Designing a minibinder against a bacterial DUF5678 domain-containing protein

The starting design is a helical minibinder of 94 residues that rests its first and fifth helices against the target, a bacterial DUF5678 domain-containing protein. None of these binders has been made or tested, so every structure and every effect on binding is a prediction.

Target sequence: MAKEVERITVPQIDWDEFVEKAKAIYEQLKPQLLPQYKGWMIAIEPESGDYALGRTTTQARLALQQRHPGKVFFIMRVGYKAAGKL

Starting design: MSREERLEALFVNALSLYLDPDGSPSYEEAWSMIARFLRRLGASPSFIARVREVLRRLFRERRSREEIARSIFRLFREHGQYDNVAYFLVLLLQ

Predicted structure:
Amino acid sequence: MAKEVERITVPQIDWDEFVEKAKAIYEQLKPQLLPQYKGWMIAIEPESGDYALGRTTTQARLALQQRHPGKVFFIMRVGYKAAGKL
Amino acid sequence: MSREERLEALFVNALSLYLDPDGSPSYEEAWSMIARFLRRLGASPSFIARVREVLRRLFRERRSREEIARSIFRLFREHGQYDNVAYFLVLLLQ
Repeated sequence: MAKEVERITVPQIDWDEFVEKAKAIYEQLKPQLLPQYKGWMIAIEPESGDYALGRTTTQARLALQQRHPGKVFFIMRVGYKAAGKL
Repeated sequence: MSREERLEALFVNALSLYLDPDGSPSYEEAWSMIARFLRRLGASPSFIARVREVLRRLFRERRSREEIARSIFRLFREHGQYDNVAYFLVLLLQ
């Protein structure tokens, strides 16, 4: 292979704060989202409070990425508990 | 909850959503994504091969997406790749 693999720089993210902020934003949005968007994916940018919806994880993520390039998003299914004990 | 437990929860949540039946990727689609991220992380060829082997087996066995995500997370821990968990998570969530 002619090119070196370029290692990404990991942002210094406080993951507890990231999740807490995202969950607070989701709770504020939830009354507007249910029941019509139950089962949709939501991507949340916790610093701005912006979000995007999609039928798939990729759709929601890319819609929000266009508005917030380089940011990291919290992603979950509307109306369901997140996997992994979040 | 410890930082490690939080990272595991986020990893399992994020990866299981990508593997969710709603957009139900084939083994080839899932492997293509995972391999691309592993190469971007600078993962060794031996670790990449191990992840492929496990992923292929779990798809063949028709395991749930959450089970697959947990198994991949365990591979990162067991093969000295724990430092790369946060990098992989960032790639999934950007």

On binder helix 1, Leu10 sits among the target's Trp15, Val19, Phe74 and Leu86, while Leu17 lies against target Met41 and Ile75. The same helix makes polar contacts: Arg6 and Asp20 form salt bridges with target Asp16 and Arg77 respectively, Asn13 hydrogen-bonds to the target backbone, and Tyr18 to target Arg61. Binder Leu7 also touches target Trp15, as do Leu89 and Val90 from helix 5. Near the end of that helix, Leu93 makes a backbone hydrogen bond with target Phe73.

Each mutant is built on the best design so far, called the current lead, and compared with it. Mutations always refer to the binder.

1. P21D is strongly favored by the calculation over the starting design. Pro21, in a binder loop, has no lasting contact with the target. Aspartate lies against target Thr56 and Thr57 and hydrogen-bonds to the Thr57 side chain and the backbone of Thr57 and Thr58. A carboxylate is a good acceptor for hydroxyl and backbone NH groups, which probably explains the gain, even though binder Tyr87 loses touch with target Arg7. This mutant becomes the current lead.

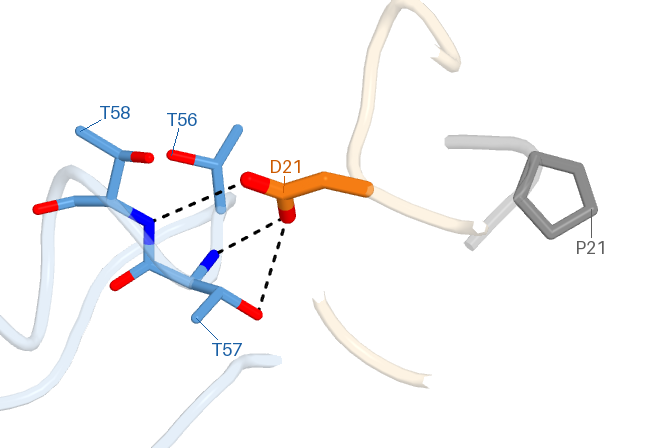
P21D beside target Thr56, Thr57 and Thr58, with the old binder laid onto the new pose, the old side chain gray, the new one orange and target residues blue. In every panel, a dashed line is a polar contact in that particular model; the text follows the consensus of the predictions, so the two can differ.

2. Y87M makes little difference to the calculation. On helix 5, methionine touches target Ile8 and Val10 just as tyrosine does, suggesting that this nonpolar contact does not need an aromatic ring. The current lead keeps Tyr87.

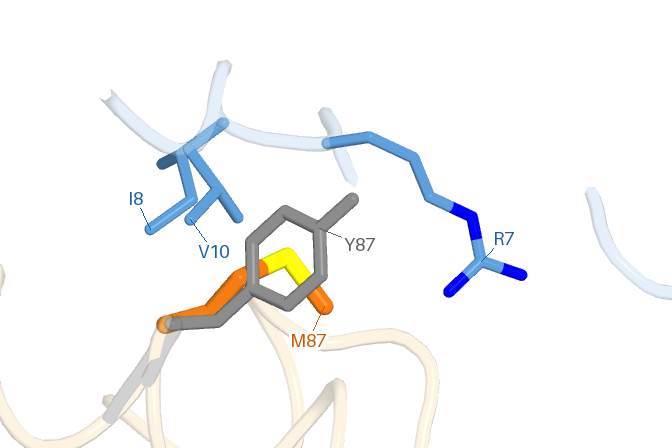
Y87M with target Arg7, Ile8 and Val10.

3. The calculation favors N13H. On helix 1, Asn13 hydrogen-bonds to the backbone of target Ile75 and Ala83 and touches target Leu86. Histidine preserves all of this and also reaches target Phe74, Met76 and Ala82. Its ring seems suited to a site where polar backbone groups lie among hydrophobic side chains. Contacts shift elsewhere too, with binder Ala86 meeting target Trp15 and binder Leu93 leaving target Ile75. N13H is carried forward with P21D.

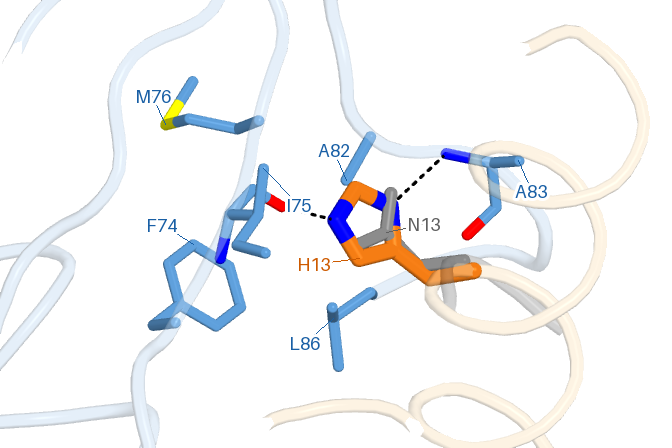
N13H among target Phe74, Ile75, Met76, Ala82, Ala83 and Leu86.

4. D21E/L93V is disfavored, and neither mutation is kept. The longer glutamate still hydrogen-bonds to target Thr58 but gives up aspartate's bond to the Thr57 backbone. On helix 5, valine retains the contacts with target Val72 and Phe73 while trading Phe18 for Trp15. Binder Leu17 also leaves target Met41. Either a poorer loop fit or the shorter reach of valine could be responsible, and this mutant cannot separate them.

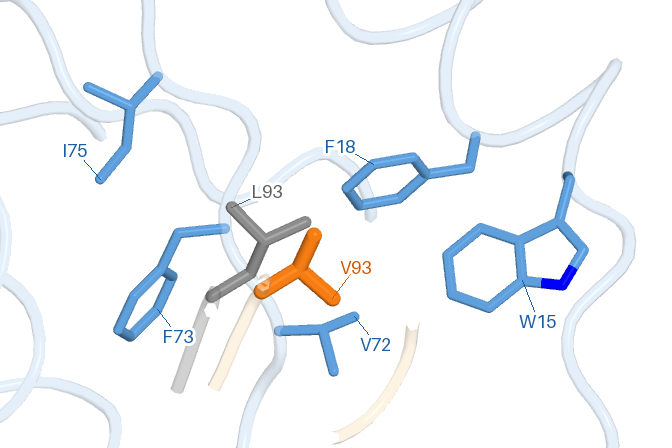
L93V with target Trp15, Phe18, Val72, Phe73 and Ile75.

5. Y87A is neither favored nor disfavored. In the current lead, Tyr87 touches target Arg7 and Pro11, whereas alanine touches Val10. Removing the ring at no evident cost suggests that it contributes little, although binder Arg6 also shifts, gaining a salt bridge to target Glu20 while approaching the like-charged Lys23. The mutation is not kept.

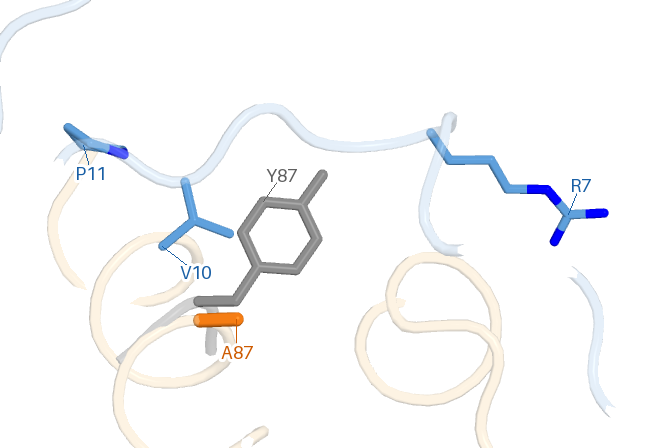
Y87A near target Arg7, Val10 and Pro11.

6. The calculation is indifferent to R65P. Neither arginine nor proline at this helix 4 position holds a contact with the target, which fits the result. The current lead stays as it is.

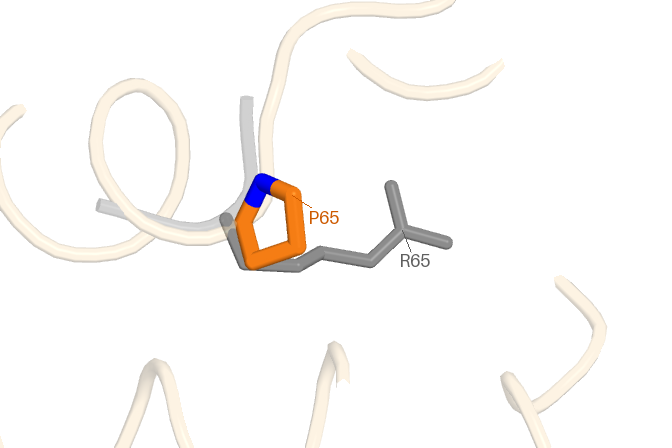
R65P, with no target residue near enough to draw.

7. L10A/Y87W is strongly disfavored by the calculation and is dropped. Binder Leu10 contacts target Trp15, Val19, Phe74 and Leu86, but alanine reaches only Trp15. Binder His13 also loses target Met76, and binder Val90 loses target Trp15. The new tryptophan lies against target Val10 and Pro11 and hydrogen-bonds to the Thr9 backbone. An underfilled hydrophobic pocket is the likeliest cause, though neither mutation is tested alone.

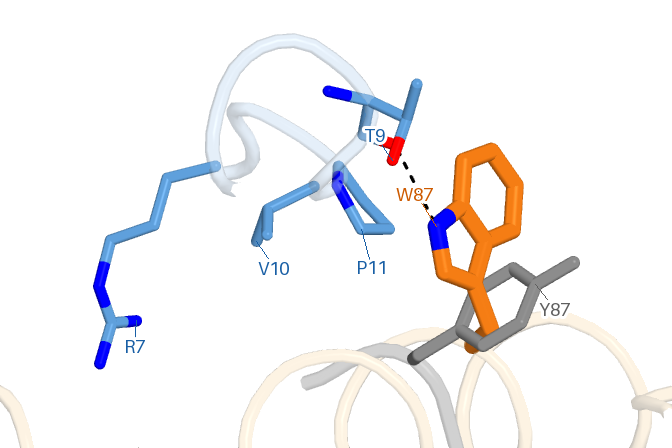
Y87W beside target Arg7, Thr9, Val10 and Pro11.

8. L10H/Y87R is also heavily disfavored, so the current lead stands. Histidine keeps leucine's contacts with target Trp15 and Val19 and hydrogen-bonds to Asp16, but loses Phe74 and Leu86. Binder Ala9 and His13 come away from target Leu86 as well. Arginine at binder position 87 touches target Val10 in place of Arg7 and Pro11. It may share the blame, but a plausible reading is that a hydrogen bond cannot repay the lost hydrophobic packing.

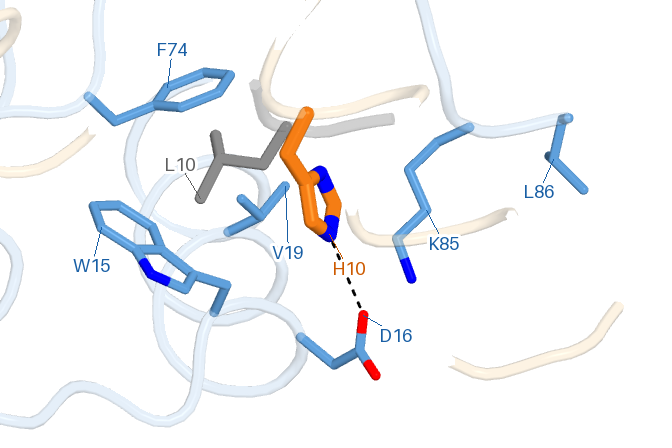
L10H with target Trp15, Asp16, Val19, Phe74, Lys85 and Leu86.

9. Y18E comes out about level with the current lead. Here Tyr18, on helix 1, only grazes target Arg61, whereas glutamate forms a salt bridge with it and a hydrogen bond with target Thr57. The cost of taking water away from the charged groups may offset these contacts. Tyrosine stays.

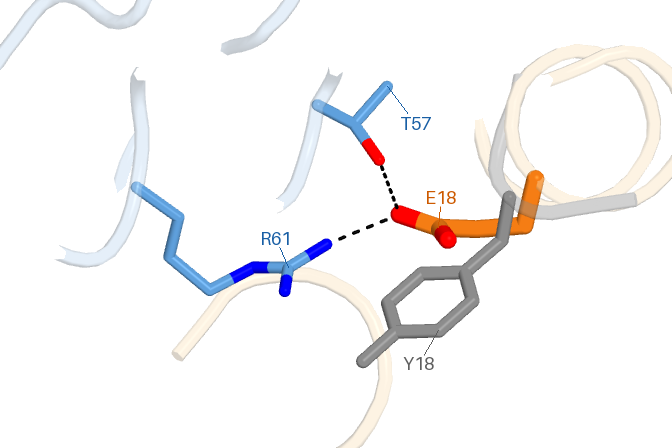
Y18E next to target Thr57 and Arg61.

10. For D22N/H79N, the calculation shows no preference, and neither mutation is kept. In the binder loop, asparagine retains aspartate's contact with target Thr56 and adds hydrogen bonds to Thr56 and Thr58. Position 79, on helix 4, has no lasting target contact before or after. Again, extra polar contacts do not guarantee better predicted binding.

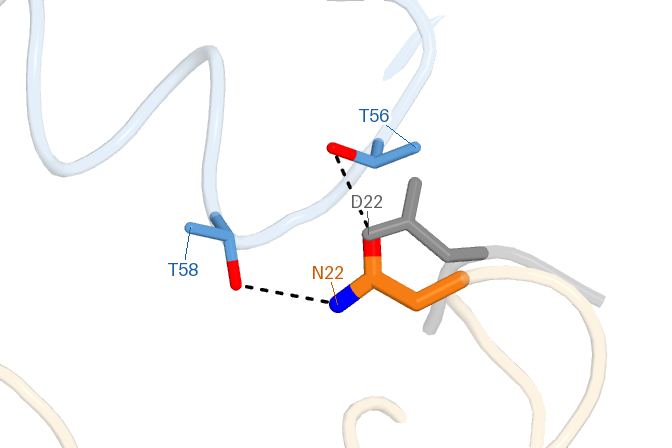
D22N with target Thr56 and Thr58.

11. L93A is disfavored by the calculation. Alanine keeps the backbone hydrogen bond to target Phe73 and still touches Val72, but no longer reaches Phe18. The salt bridge from binder Asp20 to target Arg77 also disappears. Since the backbone bond survives, this single mutation suggests that leucine's nonpolar bulk matters in its own right. The current lead keeps Leu93.

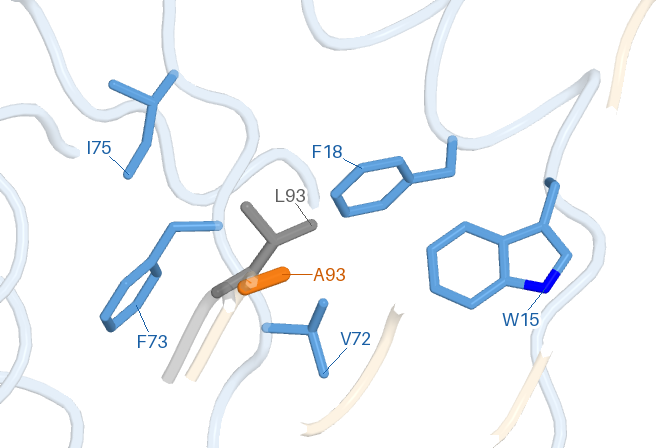
L93A beside target Trp15, Phe18, Val72, Phe73 and Ile75.

12. Q94M leaves the prediction essentially unchanged and is not adopted. The binder's last residue hydrogen-bonds to target Arg61 through its backbone, which methionine can also do. An added contact with target Gly70 brings no clear benefit.

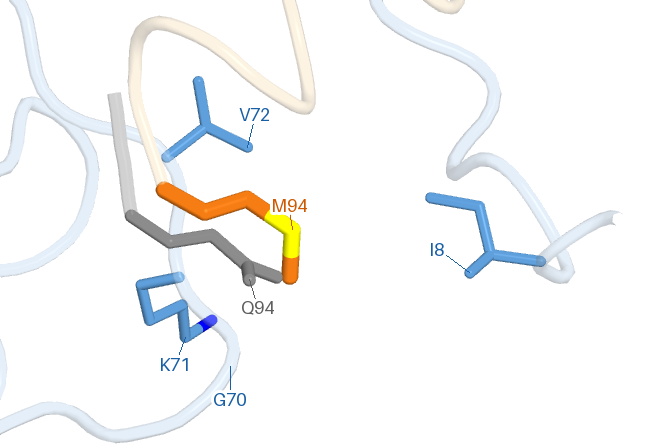
Q94M near target Ile8, Gly70, Lys71 and Val72.

13. The calculation strongly disfavors A9F/L10Y. Phenylalanine keeps alanine's contact with target Leu86 and adds Ala83. Tyrosine, like histidine before it, touches target Trp15 and Val19 and hydrogen-bonds to Asp16, while losing leucine's contacts with Phe74 and Leu86. Binder His13 also loses target Phe74. The pocket seems to need leucine's shape and nonpolar character, although the added bulk at binder position 9 may contribute. Both mutations are discarded.

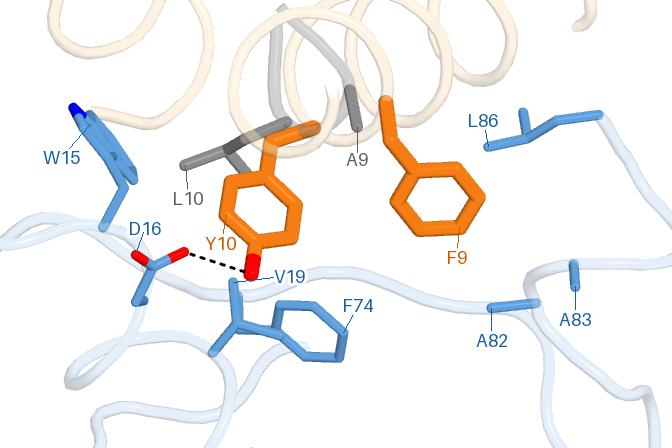
A9F/L10Y with target Trp15, Asp16, Val19, Phe74, Ala82, Ala83 and Leu86.

14. I48E/A86G is favored by the calculation. Position 48, on binder helix 3, has no lasting target contact as either isoleucine or glutamate. On helix 5, Ala86 rests against target Trp15, which glycine only brushes. These contacts do not explain the gain, and neither mutation can be credited alone. Both join P21D and N13H in the current lead.

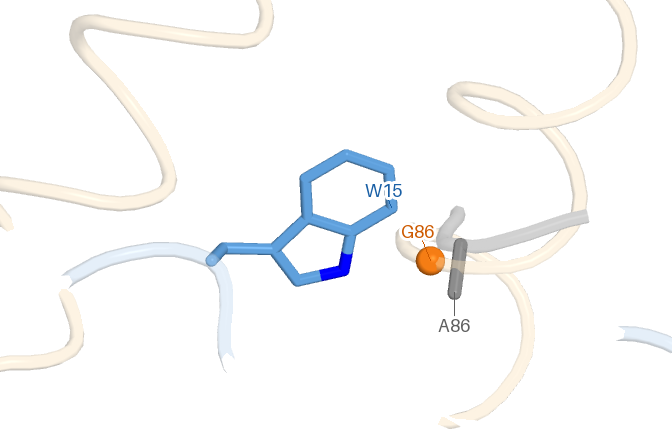
A86G beside target Trp15.

15. Y87A, now made in this new background, is again neutral. Tyrosine and alanine both touch target Val10, strengthening the inference that the ring is dispensable. The current lead is unchanged.

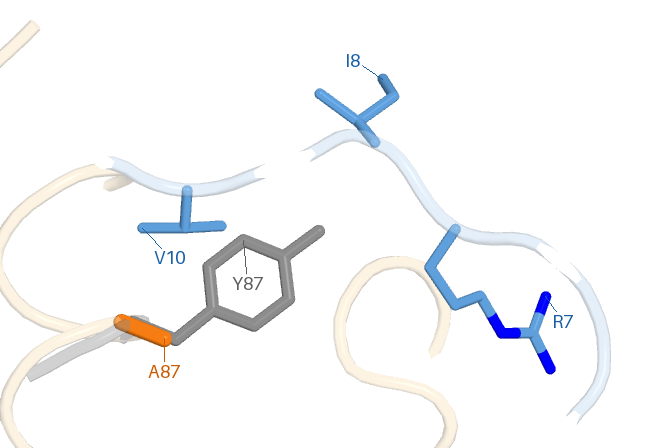
Y87A with target Arg7, Ile8 and Val10.

16. G86M/Y87L is disfavored and set aside. Despite its length, methionine only skims target Val10 and Trp15. Leucine touches target Pro11 where tyrosine touches Val10, and binder Leu7 loses target Trp15. Because binder position 87 tolerates methionine and alanine, bulk at position 86 is the more likely problem, but it is not isolated here.

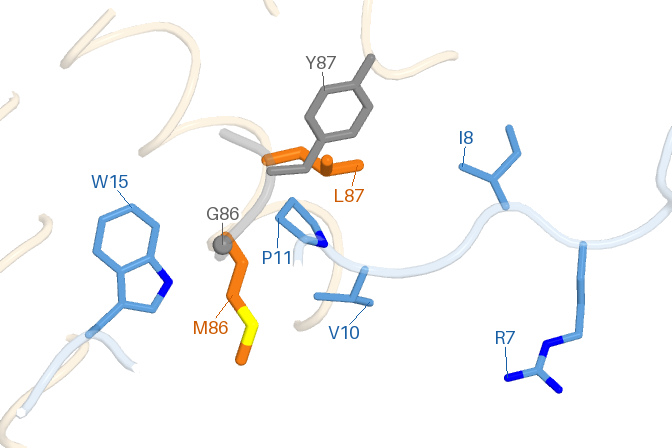
G86M/Y87L near target Arg7, Ile8, Val10, Pro11 and Trp15.

17. The calculation disfavors Y87W/L93Q. Tryptophan trades tyrosine's contact with target Val10 for Pro11. Glutamine still touches target Val72 and bonds to the Phe73 backbone, but leucine's backbone-to-backbone pairing is gone. The backbone of binder residue 93 instead bonds to target Arg61 and Gln65, and binder Gln94 loses its bond to target Arg61. A polar residue may unsettle this end of helix 5, though tryptophan could also play a part. Neither is kept.

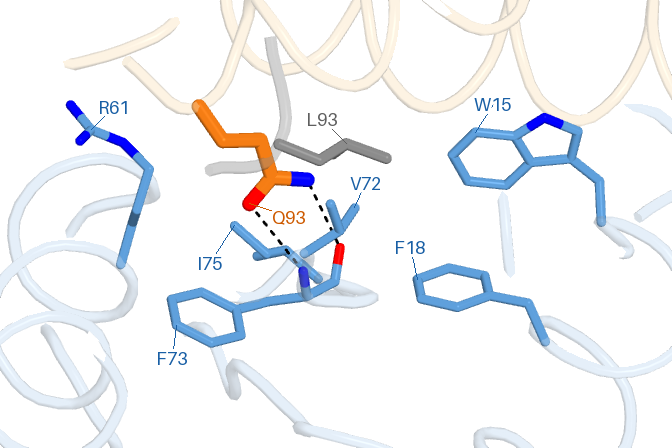
L93Q with target Trp15, Phe18, Arg61, Val72, Phe73 and Ile75.

18. D22R is neither favored nor disfavored, and aspartate stays. Binder Asp22 touches target Thr56, while arginine finds no lasting partner. Reversing the charge and losing the contact has little effect, so this loop position appears peripheral.

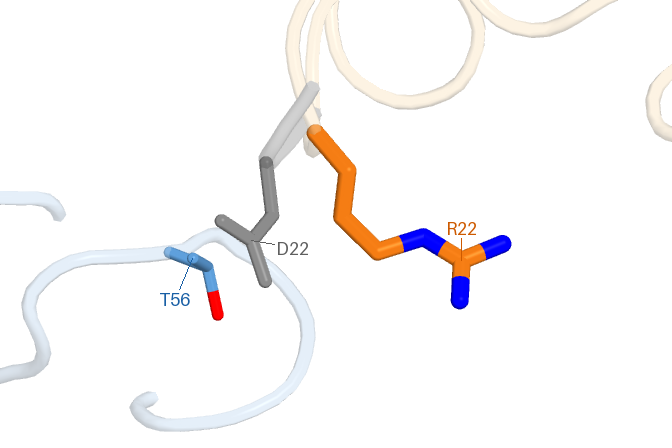
D22R near target Thr56.

19. With L75A, the calculation registers no real change. Neither leucine nor alanine at this helix 4 position maintains a target contact, consistent with the result. The mutation is not carried forward.

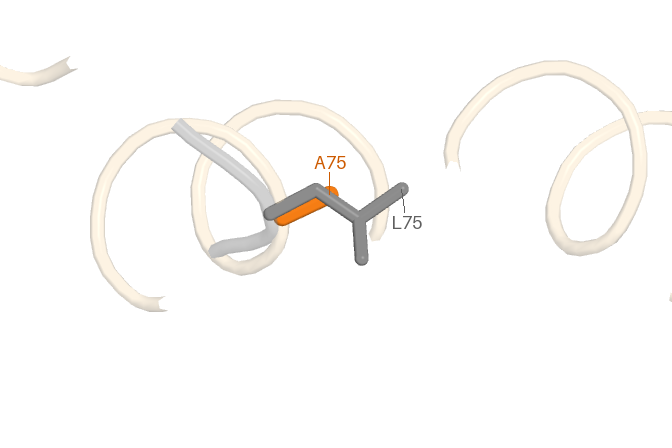
L75A, with no target residue close enough to show.

The best design overall is P21D/N13H/I48E/A86G. The calculation strongly favors it over the starting design and predicts its interface with confidence.

Final design: MSREERLEALFVHALSLYLDDDGSPSYEEAWSMIARFLRRLGASPSFEARVREVLRRLFRERRSREEIARSIFRLFREHGQYDNVGYFLVLLLQ

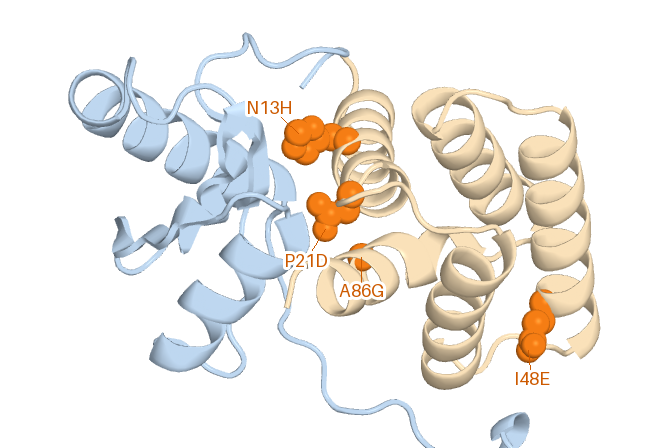
The whole final complex, with the target pale blue, the binder pale orange and side chains that differ from the start as orange spheres.

For this target, the predictions favor a hydrophobic center with precisely placed hydrogen bonds beside it. Leucine at binder position 10 fills the pocket formed by target Trp15, Val19, Phe74 and Leu86. Histidine at binder position 13 extends that packing while bonding to the backbone of target Ile75. Aspartate at binder position 21, the only single mutation to give a large predicted gain, offers a short acceptor to target Thr57 and Thr58. On helix 5, the predictions favor leucine at position 93, lying against target Val72 with its backbone paired to Phe73. Binder Glu48 and Gly86 are favored as a pair, for reasons the contacts leave open.

Binder positions 18, 22, 65, 75, 79 and 94 tolerate the mutations tried, as position 87 does methionine or alanine, and added contacts there bring no predicted gain. The predictions argue against shrinking binder Leu93. With the caution due to paired mutations, they also argue against making that residue polar, lengthening Asp21, adding bulk at position 86 and, most strongly, replacing Leu10 with a small side chain or a polar aromatic one.